# Fitting a Minibinder to a GCN5-Related N-Acetyltransferase

How does a small protein grip a surface where oily side chains lie among charged and polar ones? It must cover the hydrocarbon without leaving polar groups cut off from both water and bonding partners. That is the problem facing a 91-residue minibinder on our target, a GCN5-related N-acetyltransferase from Thermotogota.

Target sequence, possibly one domain of the protein: METVKLLSEFPITRFVELVNEVFSDYSVPIKWDILSFNLDARENSVSLSDSFVFLKDDKPVGFVVCCIRGTRGRIDAMGVVKSERGTGLAYRILAHALDALRWKKVQTVVLEVLKTESKAVRFYEKNGFRTIRELHSMMREIETFSESEELTVVMADPRWIHQASIEASLNLHRSPNWQREPATLLLSSGRYKYGRVNFRRTQGYLVWGSNQENAFIVDCSPIKVLEVYPDLLDAASKYVCKVENKRYCAIFNVPENDPMYNAALQCGFKVFLTQLEMKLELY

Starting binder sequence: METKKEKLIKYLEEKAKDDSELLKAVIEILKESKDINDFFKKYTEYLKEKSWDAFIYFVENDEELYKKLGLEEYAINNLANLLFVIYLVLN

Structure prediction before any mutation:
């Protein structure tokens, strides 16, 4: 018997186990834990009451995690256990999620799918999603730590970063993905490092972190002066690698139509992974 | 000077007077935890045999908690998530 439970009413440890089972054979390693999910749920505006676990005879078999920001929605993740693939369960899960989002007056829904996951791309296309752009994950090796006398970084209040990112988006026609929106940057406070930057007499901002392998830039932008972007990103990537003691700097999921993409290419970042951003209009 | 962790524990002990088993367990785990990773390891172990544990919301006046902890910059949209507050306090 198929039953549906709200994620807000489901045991988080059983949910994390389900997600890890679903993604155990995914082409890119994915492993969730409670801390990471708690942080991601806040940062991406997950609605626990509009996210669902599907059960068959009381056994969790599938899930969907939905995010809401006003009239915009996002599917953070969804999937089914191996035994339920090809049975129509994924379609029922997606339909349920979209109905919940409609009830919340969401008008558009986005999601990200690895470009190489052809089966998932076709599934979403059959359900009315269309690809609207590519998102490129990029990496740069920093071979020498030469400090730029032109860059200063001062730790910043998260609210200043929120305002600065809004201004940069307007001034430079930034086109951030969900995970890089000003709201996401603000909600990620406490997890990443936030810097006000001065570079060649112009202001910018830098949000960064690191993991065991790499430093990474969550976002970096001048506030007003587009022309400095490549040189700013060059200096910033060197800075974050130095302070994090890492040889590599990554920037994940850079939209192909955002000025940061070309700036990153110009200063030596190279693409290593591409996702498709797909969108559905709800009515 | 009283640490943010000590202030949080005092606040939670006041809220736990009405026999909330989960909140009392969280307080004890928090007292015993050295850092955020230690807390979440112990918390995950505590939860493995429980049937529910949704994200914890605990305050009508969550702005007051952030203010008491000197964390006003994180009081965004008044989302009260005890696990996030613990993360901020231990991190």
């Amino acid at each position: 018997m198929e039953t549906v439970k709200l994620l807000s009413e489901f045991p988080i440890t059983r949910f994390v186990e389900l997600v890890n089972e679903v993604f155990s054979d995914y082409s890119v390693p994915i492993k969730w834990d409670i801390l990471s999910f708690n942080l991601d749920a806040r940062e991406n505006s997950v609605s626990l009451s509009d996210s669902f676990v599907f059960l068959k005879d009381d056994k969790p078999v599938g899930f969907v995690v939905c995010c809401i920001r006003g009239t915009r929605g996002r599917i953070d993740a969804m999937g089914v256990v191996k035994s339920e693939r090809g049975t129509g369960l994924a379609y029922r899960i997606l339909a349920h999620a979209l109905d919940a989002l409609r009830w919340k007056k969401v008008q558009t829904v986005v999601l990200e799918v690895l470009k190489t996951e052809s089966k998932a791309v076709r599934f979403y296309e059959k359900n009315g999603f269309r690809t609207i752009r590519e998102l490129h994950s990029m990496m740069r090796e920093i071979e020498t730590f030469s400090e730029s006398e032109e860059l200063t970084v001062v730790m910043a209040d998260p609210r200043w970063i929120h305002q600065a990112s809004i201004e940069a988006s307007l001034n430079l026609h930034r086109s951030p993905n969900w995970q890089r929106e000003p709201a996401t940057l603000l909600l990620s406070s406490g997890r990443y490092k936030y810097g006000r930057v001065n570079f060649r007499r112009t202001q910018g901002y830098l949000v960064w972190g690191s993991n065991q392998e790499n430093a990474f830039i969550v976002d970096c932008s001048p506030i007003k002066v587009l022309e400095v972007y490549p040189d700013l990103l060059d200096a910033a990537s060197k800075y974050v690698c130095k302070v994090e003691n890492k040889r590599y700097c990554a920037i994940f999921n850079v939209p192909e139509n955002d000025p940061m993409y070309n700036a990153a290419l110009q200063c030596g970042f190279k693409v290593f992974l591409t996702q498709l951003e797909m969108k559905l209009e709800l009515y | 000077m009283e640490t943010k962790k000590e202030k949080l524990i005092k606040y939670l002990e006041e809220k736990a007077k009405d026999d909330s088993e989960l909140l009392k367990a969280v307080i004890e785990i928090l007292k015993e935890s050295k850092d955020i990773n230690d807390f979440f390891k112990k918390y995950t172990e505590y939860l493995k045999e429980k049937s529910w544990d949704a994200f914890i919301y605990f305050v009508e006046n969550d702005e007051e908690l952030y203010k008491k902890l000197g964390l006003e910059e994180y009081a965004i949209n008044n989302l009260a998530n005890l696990l996030f507050v613990i993360y901020l306090v231990l991190n």

All structures and binding effects here are computed, with none measured. Each step alters the template, the best design so far, and is compared with it.

## 1. Leu47→Pro and Ala75→Arg

What happens with Leu47→Pro in binder helix 3 and Ala75→Arg in a loop?

Prediction: The pair is inferior by the score and is set aside. In the template, Leu47 rests against target Thr13 and Ala75 grazes target Arg159; the variant cannot be placed reliably. Proline may disrupt the helix, but either substitution could be responsible.

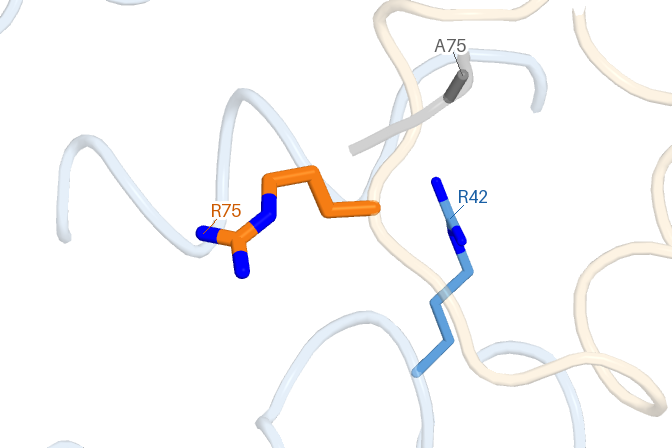
Ala75→Arg overlaid on the template's pose near target Arg42, with the old side chain gray, the new one orange and the target blue. Throughout, dashed lines are the polar contacts of just the one model drawn; the description keeps to bonds found in a majority of the models.

## 2. Ile76→Met

Does the same loop accept Ile76→Met, one hydrophobic side chain for another?

Prediction: Modelled binding is weaker, so isoleucine stays. It nestles against target Leu186 and Leu187, whereas methionine yields no dependable binding geometry. A branched, less flexible shape may suit these leucines better.

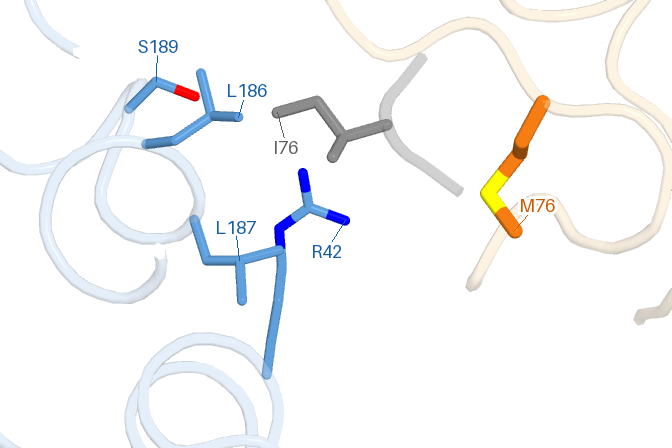
Ile76→Met overlaid on the template's pose, with target Arg42, Leu186, Leu187 and Ser189.

## 3. Phe40→Lys

How does binder helix 3 respond to Phe40→Lys?

Prediction: We expect a weaker binder and keep the template. The ring contacts target Ile34 and Leu35, and with lysine the complex becomes uncertain. Holding a charge against those oily residues is probably costly.

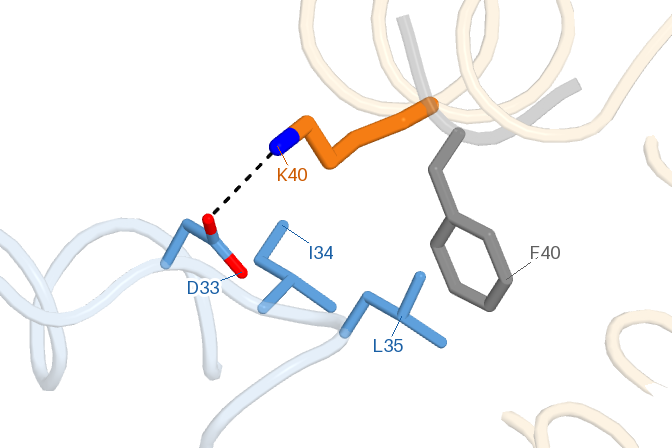
Phe40→Lys beside target Asp33, Ile34 and Leu35.

## 4. Glu72→Tyr

What if Glu72→Tyr trades an acid in the binder's loop for a ring?

Prediction: By the score, tyrosine is inferior, and glutamate remains. Glu72 only brushes target Arg159, yet the variant has no convincing placement. So slight a contact does not explain the result.

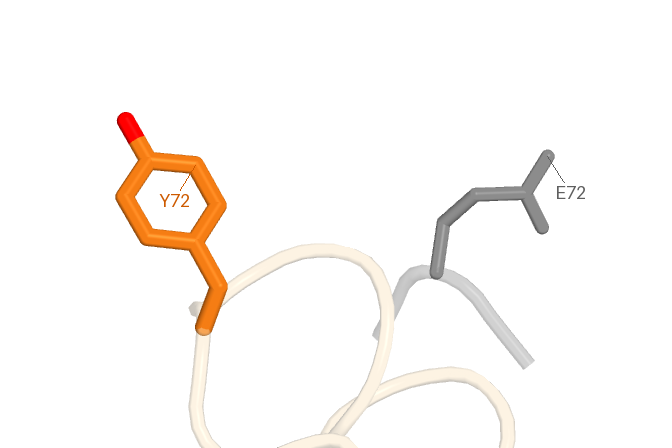
Glu72→Tyr overlaid on the template's pose, with no target residue near enough to draw.

## 5. Glu73→Arg

What does reversing the neighboring charge, Glu73→Arg, do?

Prediction: Computed binding weakens, and the template stands. Glu73 lies against target Pro158 and near the similarly charged target Asp157. Arginine might seem a natural partner for that acid, but no reliable complex emerges. Charge pairing alone cannot account for this.

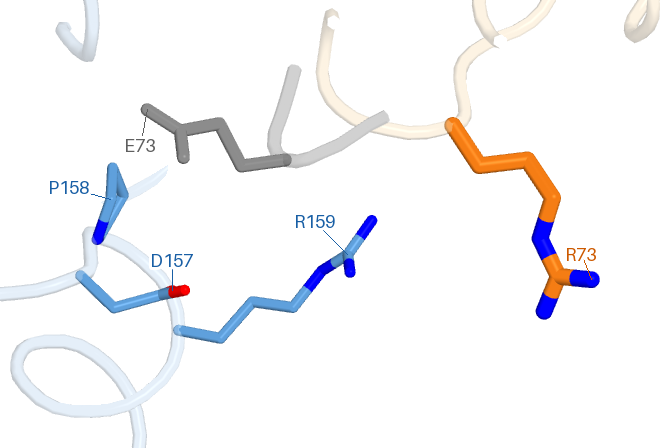
Glu73→Arg overlaid on the template's pose, with target Asp157, Pro158 and Arg159.

## 6. Phe84→Ser

How does Phe84→Ser fare in binder helix 6?

Prediction: Serine is inferior by the score and is dropped. Phenylalanine covers target Leu39 and Arg42, while the variant's position is unresolved. Small, polar serine probably cannot replace the packing against leucine and arginine's hydrocarbon stem.

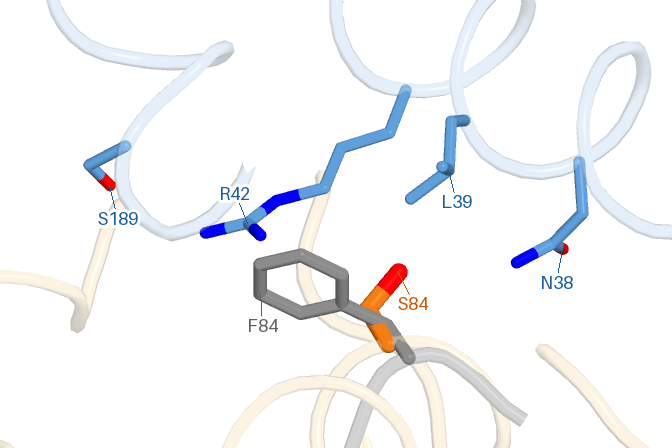
Phe84→Ser with target Asn38, Leu39, Arg42 and Ser189.

## 7. Leu79→Tyr and Leu88→Gln

What follows from combining Leu79→Tyr in the binder's loop with Leu88→Gln in helix 6?

Prediction: The variant is expected to bind more weakly, so neither is kept. Leu79 skims target Arg42 and Leu88 skims target Gly190; their replacements leave no trustworthy arrangement. These marginal contacts identify neither a cause nor a culprit.

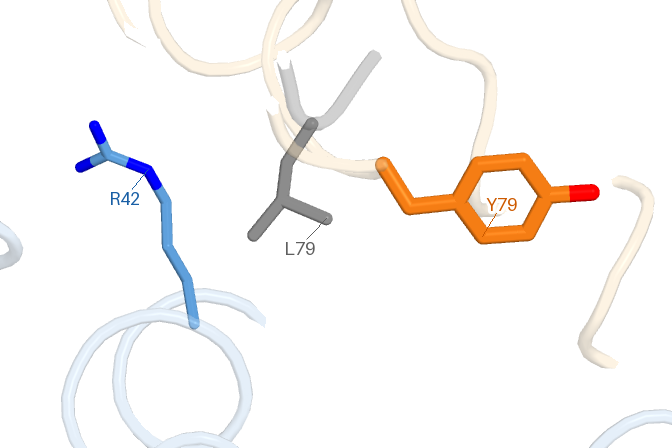
Leu79→Tyr near target Arg42.

## 8. Phe40→Val

Back in helix 3, what does the smaller side chain of Phe40→Val bring?

Prediction: Modelled binding is far stronger, and this becomes the template. Valine keeps the ring's contact with target Leu35 but gives up target Ile34. Binder Thr44 also leaves that isoleucine, while binder Tyr43 and Leu83 now meet it, and binder Lys48 gains a salt bridge to target Glu17. Taken with the lysine result, this suggests a position suited to a nonpolar group small enough to let its neighbors settle.

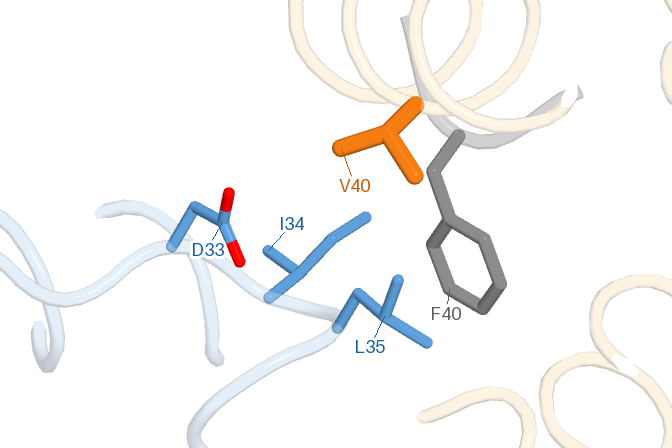
Phe40→Val beside target Asp33, Ile34 and Leu35.

## 9. Val89→Lys

Does Val89→Lys, near the end of binder helix 6, matter?

Prediction: It is far inferior by the score, so valine stays. Val89 has no consistent target partner, yet with lysine the binder cannot be positioned with confidence. The contacts offer no explanation, though an effect on the binder's own fold is possible.

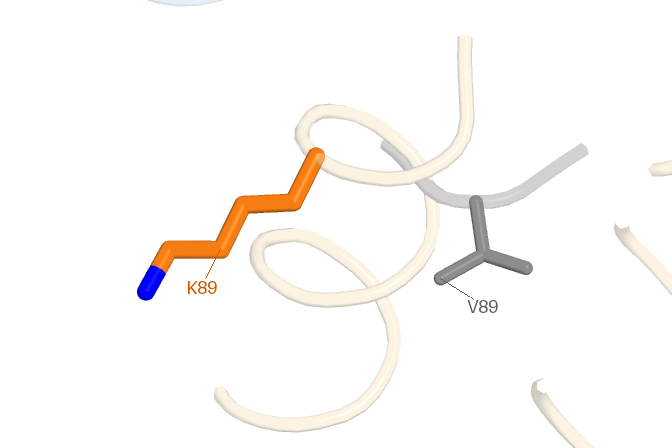
Val89→Lys overlaid on the template's pose, with no target residue near enough to draw.

## 10. Lys48→Gln

What happens when Lys48→Gln removes a charge from helix 3?

Prediction: A much weaker binder is expected, and lysine is retained. Lys48 leans on target Thr13 and pairs with target Glu17; Gln48 instead makes a backbone hydrogen bond with that threonine. The binder shifts, its Leu47 leaving target Thr13 and its Trp52 reaching target Ile12 and Leu48. These new contacts apparently cannot repay the lost salt bridge.

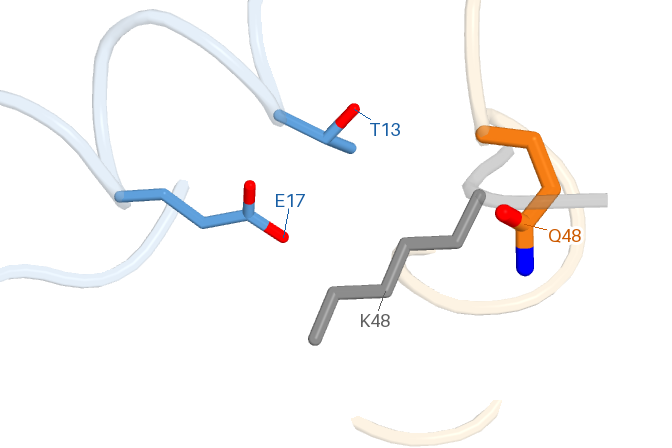
Lys48→Gln with target Thr13 and Glu17.

## 11. Phe55→Glu

How does binder helix 4 take Phe55→Glu, an acid in place of a ring?

Prediction: Glutamate is superior by the score and enters the template. Phe55 presses against target Ile12 and Leu48, whereas Glu55 merely brushes target Ser8. Binder Tyr57, however, now reaches target Ile12. Removing the ring may let the helix sit more comfortably, even at the price of hydrophobic contact.

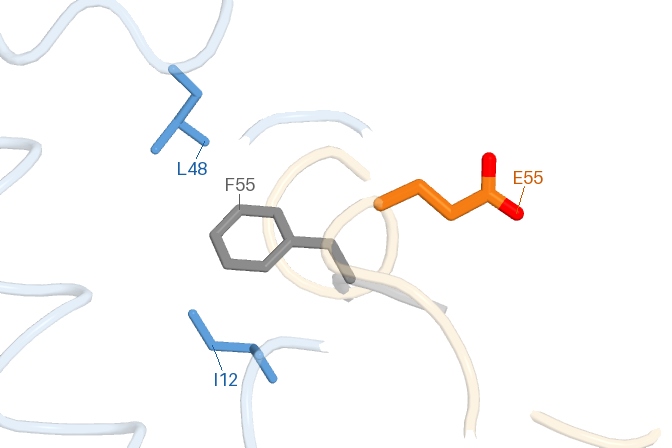
Phe55→Glu with target Ile12 and Leu48.

## 12. Tyr57→Trp and Tyr74→Asn

What comes of Tyr57→Trp in helix 4 together with Tyr74→Asn in the loop?

Prediction: Computed binding is far weaker, leaving the template unchanged. Position 57 trades target Ile12 for target Asn38. Position 74 keeps its backbone hydrogen bond to target Arg42 but exchanges packing against target Ser189 and Gly190 for a hydrogen bond to that serine. Binder Glu73 also no longer sits close to target Asp157. Lost packing plausibly outweighs any relief of repulsion, though we cannot separate the substitutions.

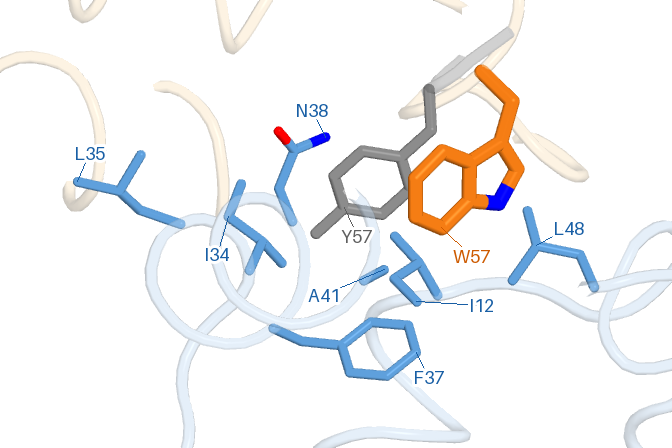
Tyr57→Trp among target residues including Ile12, Phe37, Asn38 and Leu48.

## 13. Tyr57→Ile and Leu79→Glu

And what comes of Tyr57→Ile together with the loop substitution Leu79→Glu?

Prediction: We expect a stronger binder, and both carry forward. Ile57 keeps target Ile12 and adds target Phe37, Asn38 and Leu48, with a backbone hydrogen bond to the asparagine. Binder Leu47 now meets target Ile12, and binder Ala54 meets target Leu7. Leu79 grazes target Ala41, Arg42 and Val46, while Glu79 has no lasting partner. Isoleucine's fit in a largely hydrophobic patch is an attractive explanation, but neither substitution is tested alone.

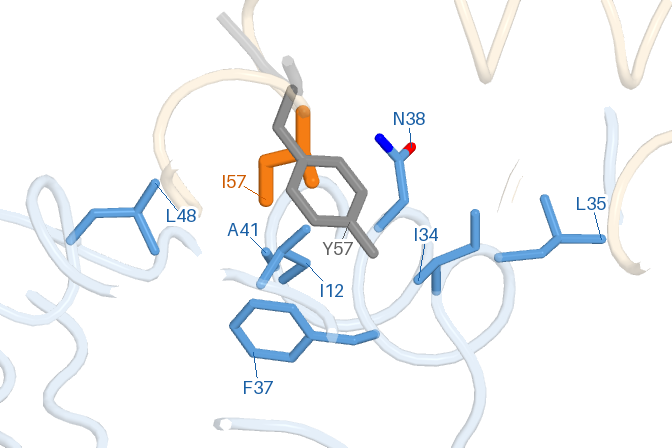
Tyr57→Ile among target residues including Ile12, Phe37, Asn38 and Leu48.

## 14. Phe84→Ile

How does a similar exchange, Phe84→Ile, play out in helix 6?

Prediction: It is inferior by the score, and the ring stays. Isoleucine retains target Leu39 and Arg42 and adds target Asn38. Elsewhere, binder Leu47 slips from target Ile12 to Thr13, binder Trp52 loses its backbone hydrogen bond with target Ile12, and binder Asp53 leaves target Glu9. With serine also disfavored, the ring's bulk may help seat the whole binder.

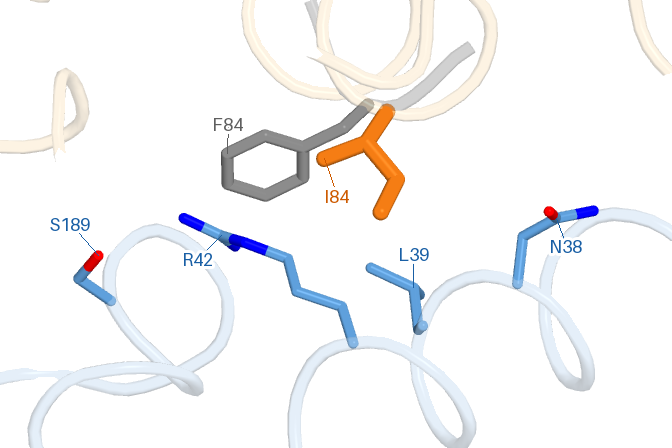
Phe84→Ile with target Asn38, Leu39, Arg42 and Ser189.

## 15. Glu55→Phe

With binder Ile57 in place, what does restoring the ring through Glu55→Phe do?

Prediction: Modelled binding is weaker, so glutamate remains. Glu55 now lies against target Ser8, their backbones hydrogen-bonded; phenylalanine returns to target Ile12 and Leu48. Binder Leu47 moves from target Ile12 to Thr13, binder Trp52 loses its backbone bond to target Ile12, and binder Ala54 leaves target Leu7. Although binder Ala75 gains a backbone hydrogen bond to target Arg159, the ring seems to displace a better arrangement.

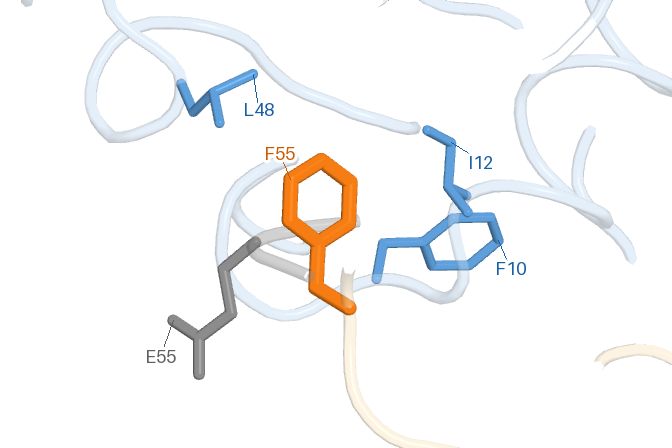
Glu55→Phe with target Phe10, Ile12 and Leu48, the template overlaid on the variant's pose.

## What does this target want?

The best design comes from step 13 and carries Phe40→Val, Phe55→Glu, Tyr57→Ile and Leu79→Glu. It is far superior to the start by the score, and its interface is predicted with confidence.

Final binder sequence: METKKEKLIKYLEEKAKDDSELLKAVIEILKESKDINDFVKKYTEYLKEKSWDAEIIFVENDEELYKKLGLEEYAINNEANLLFVIYLVLN

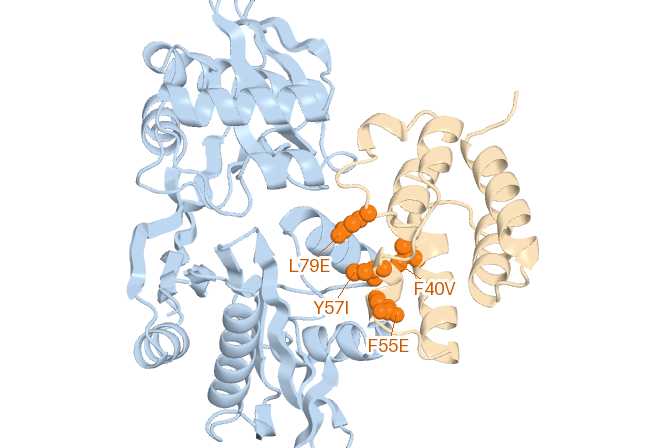
The final complex, with the target pale blue, the binder pale orange and side chains differing from the start as orange spheres.

The predictions favor hydrophobic side chains sized to their sites. On the binder, that means small Val40 against target Ile34 and Leu35, branched Ile76 against target Leu186, and aromatic Phe84 across target Leu39 and Arg42. Binder Ile57 in the patch around target Ile12, and binder Tyr74 over target Ser189 and Gly190, also appear suitable, though that evidence comes from paired substitutions.

Among polar features, they favor a positive binder Lys48 opposite target Glu17, and glutamate at binder position 55. In that arrangement, binder Trp52, Ala54 and Glu55 bond backbone to backbone with target Ile12, Phe10 and Ser8, respectively.

On the binder, the predictions discourage lysine at 40 or 89, glutamine at 48, phenylalanine at 55, methionine at 76 and smaller side chains at 84. They also discourage tyrosine at 72 and arginine at 73, however inviting that charge reversal looks.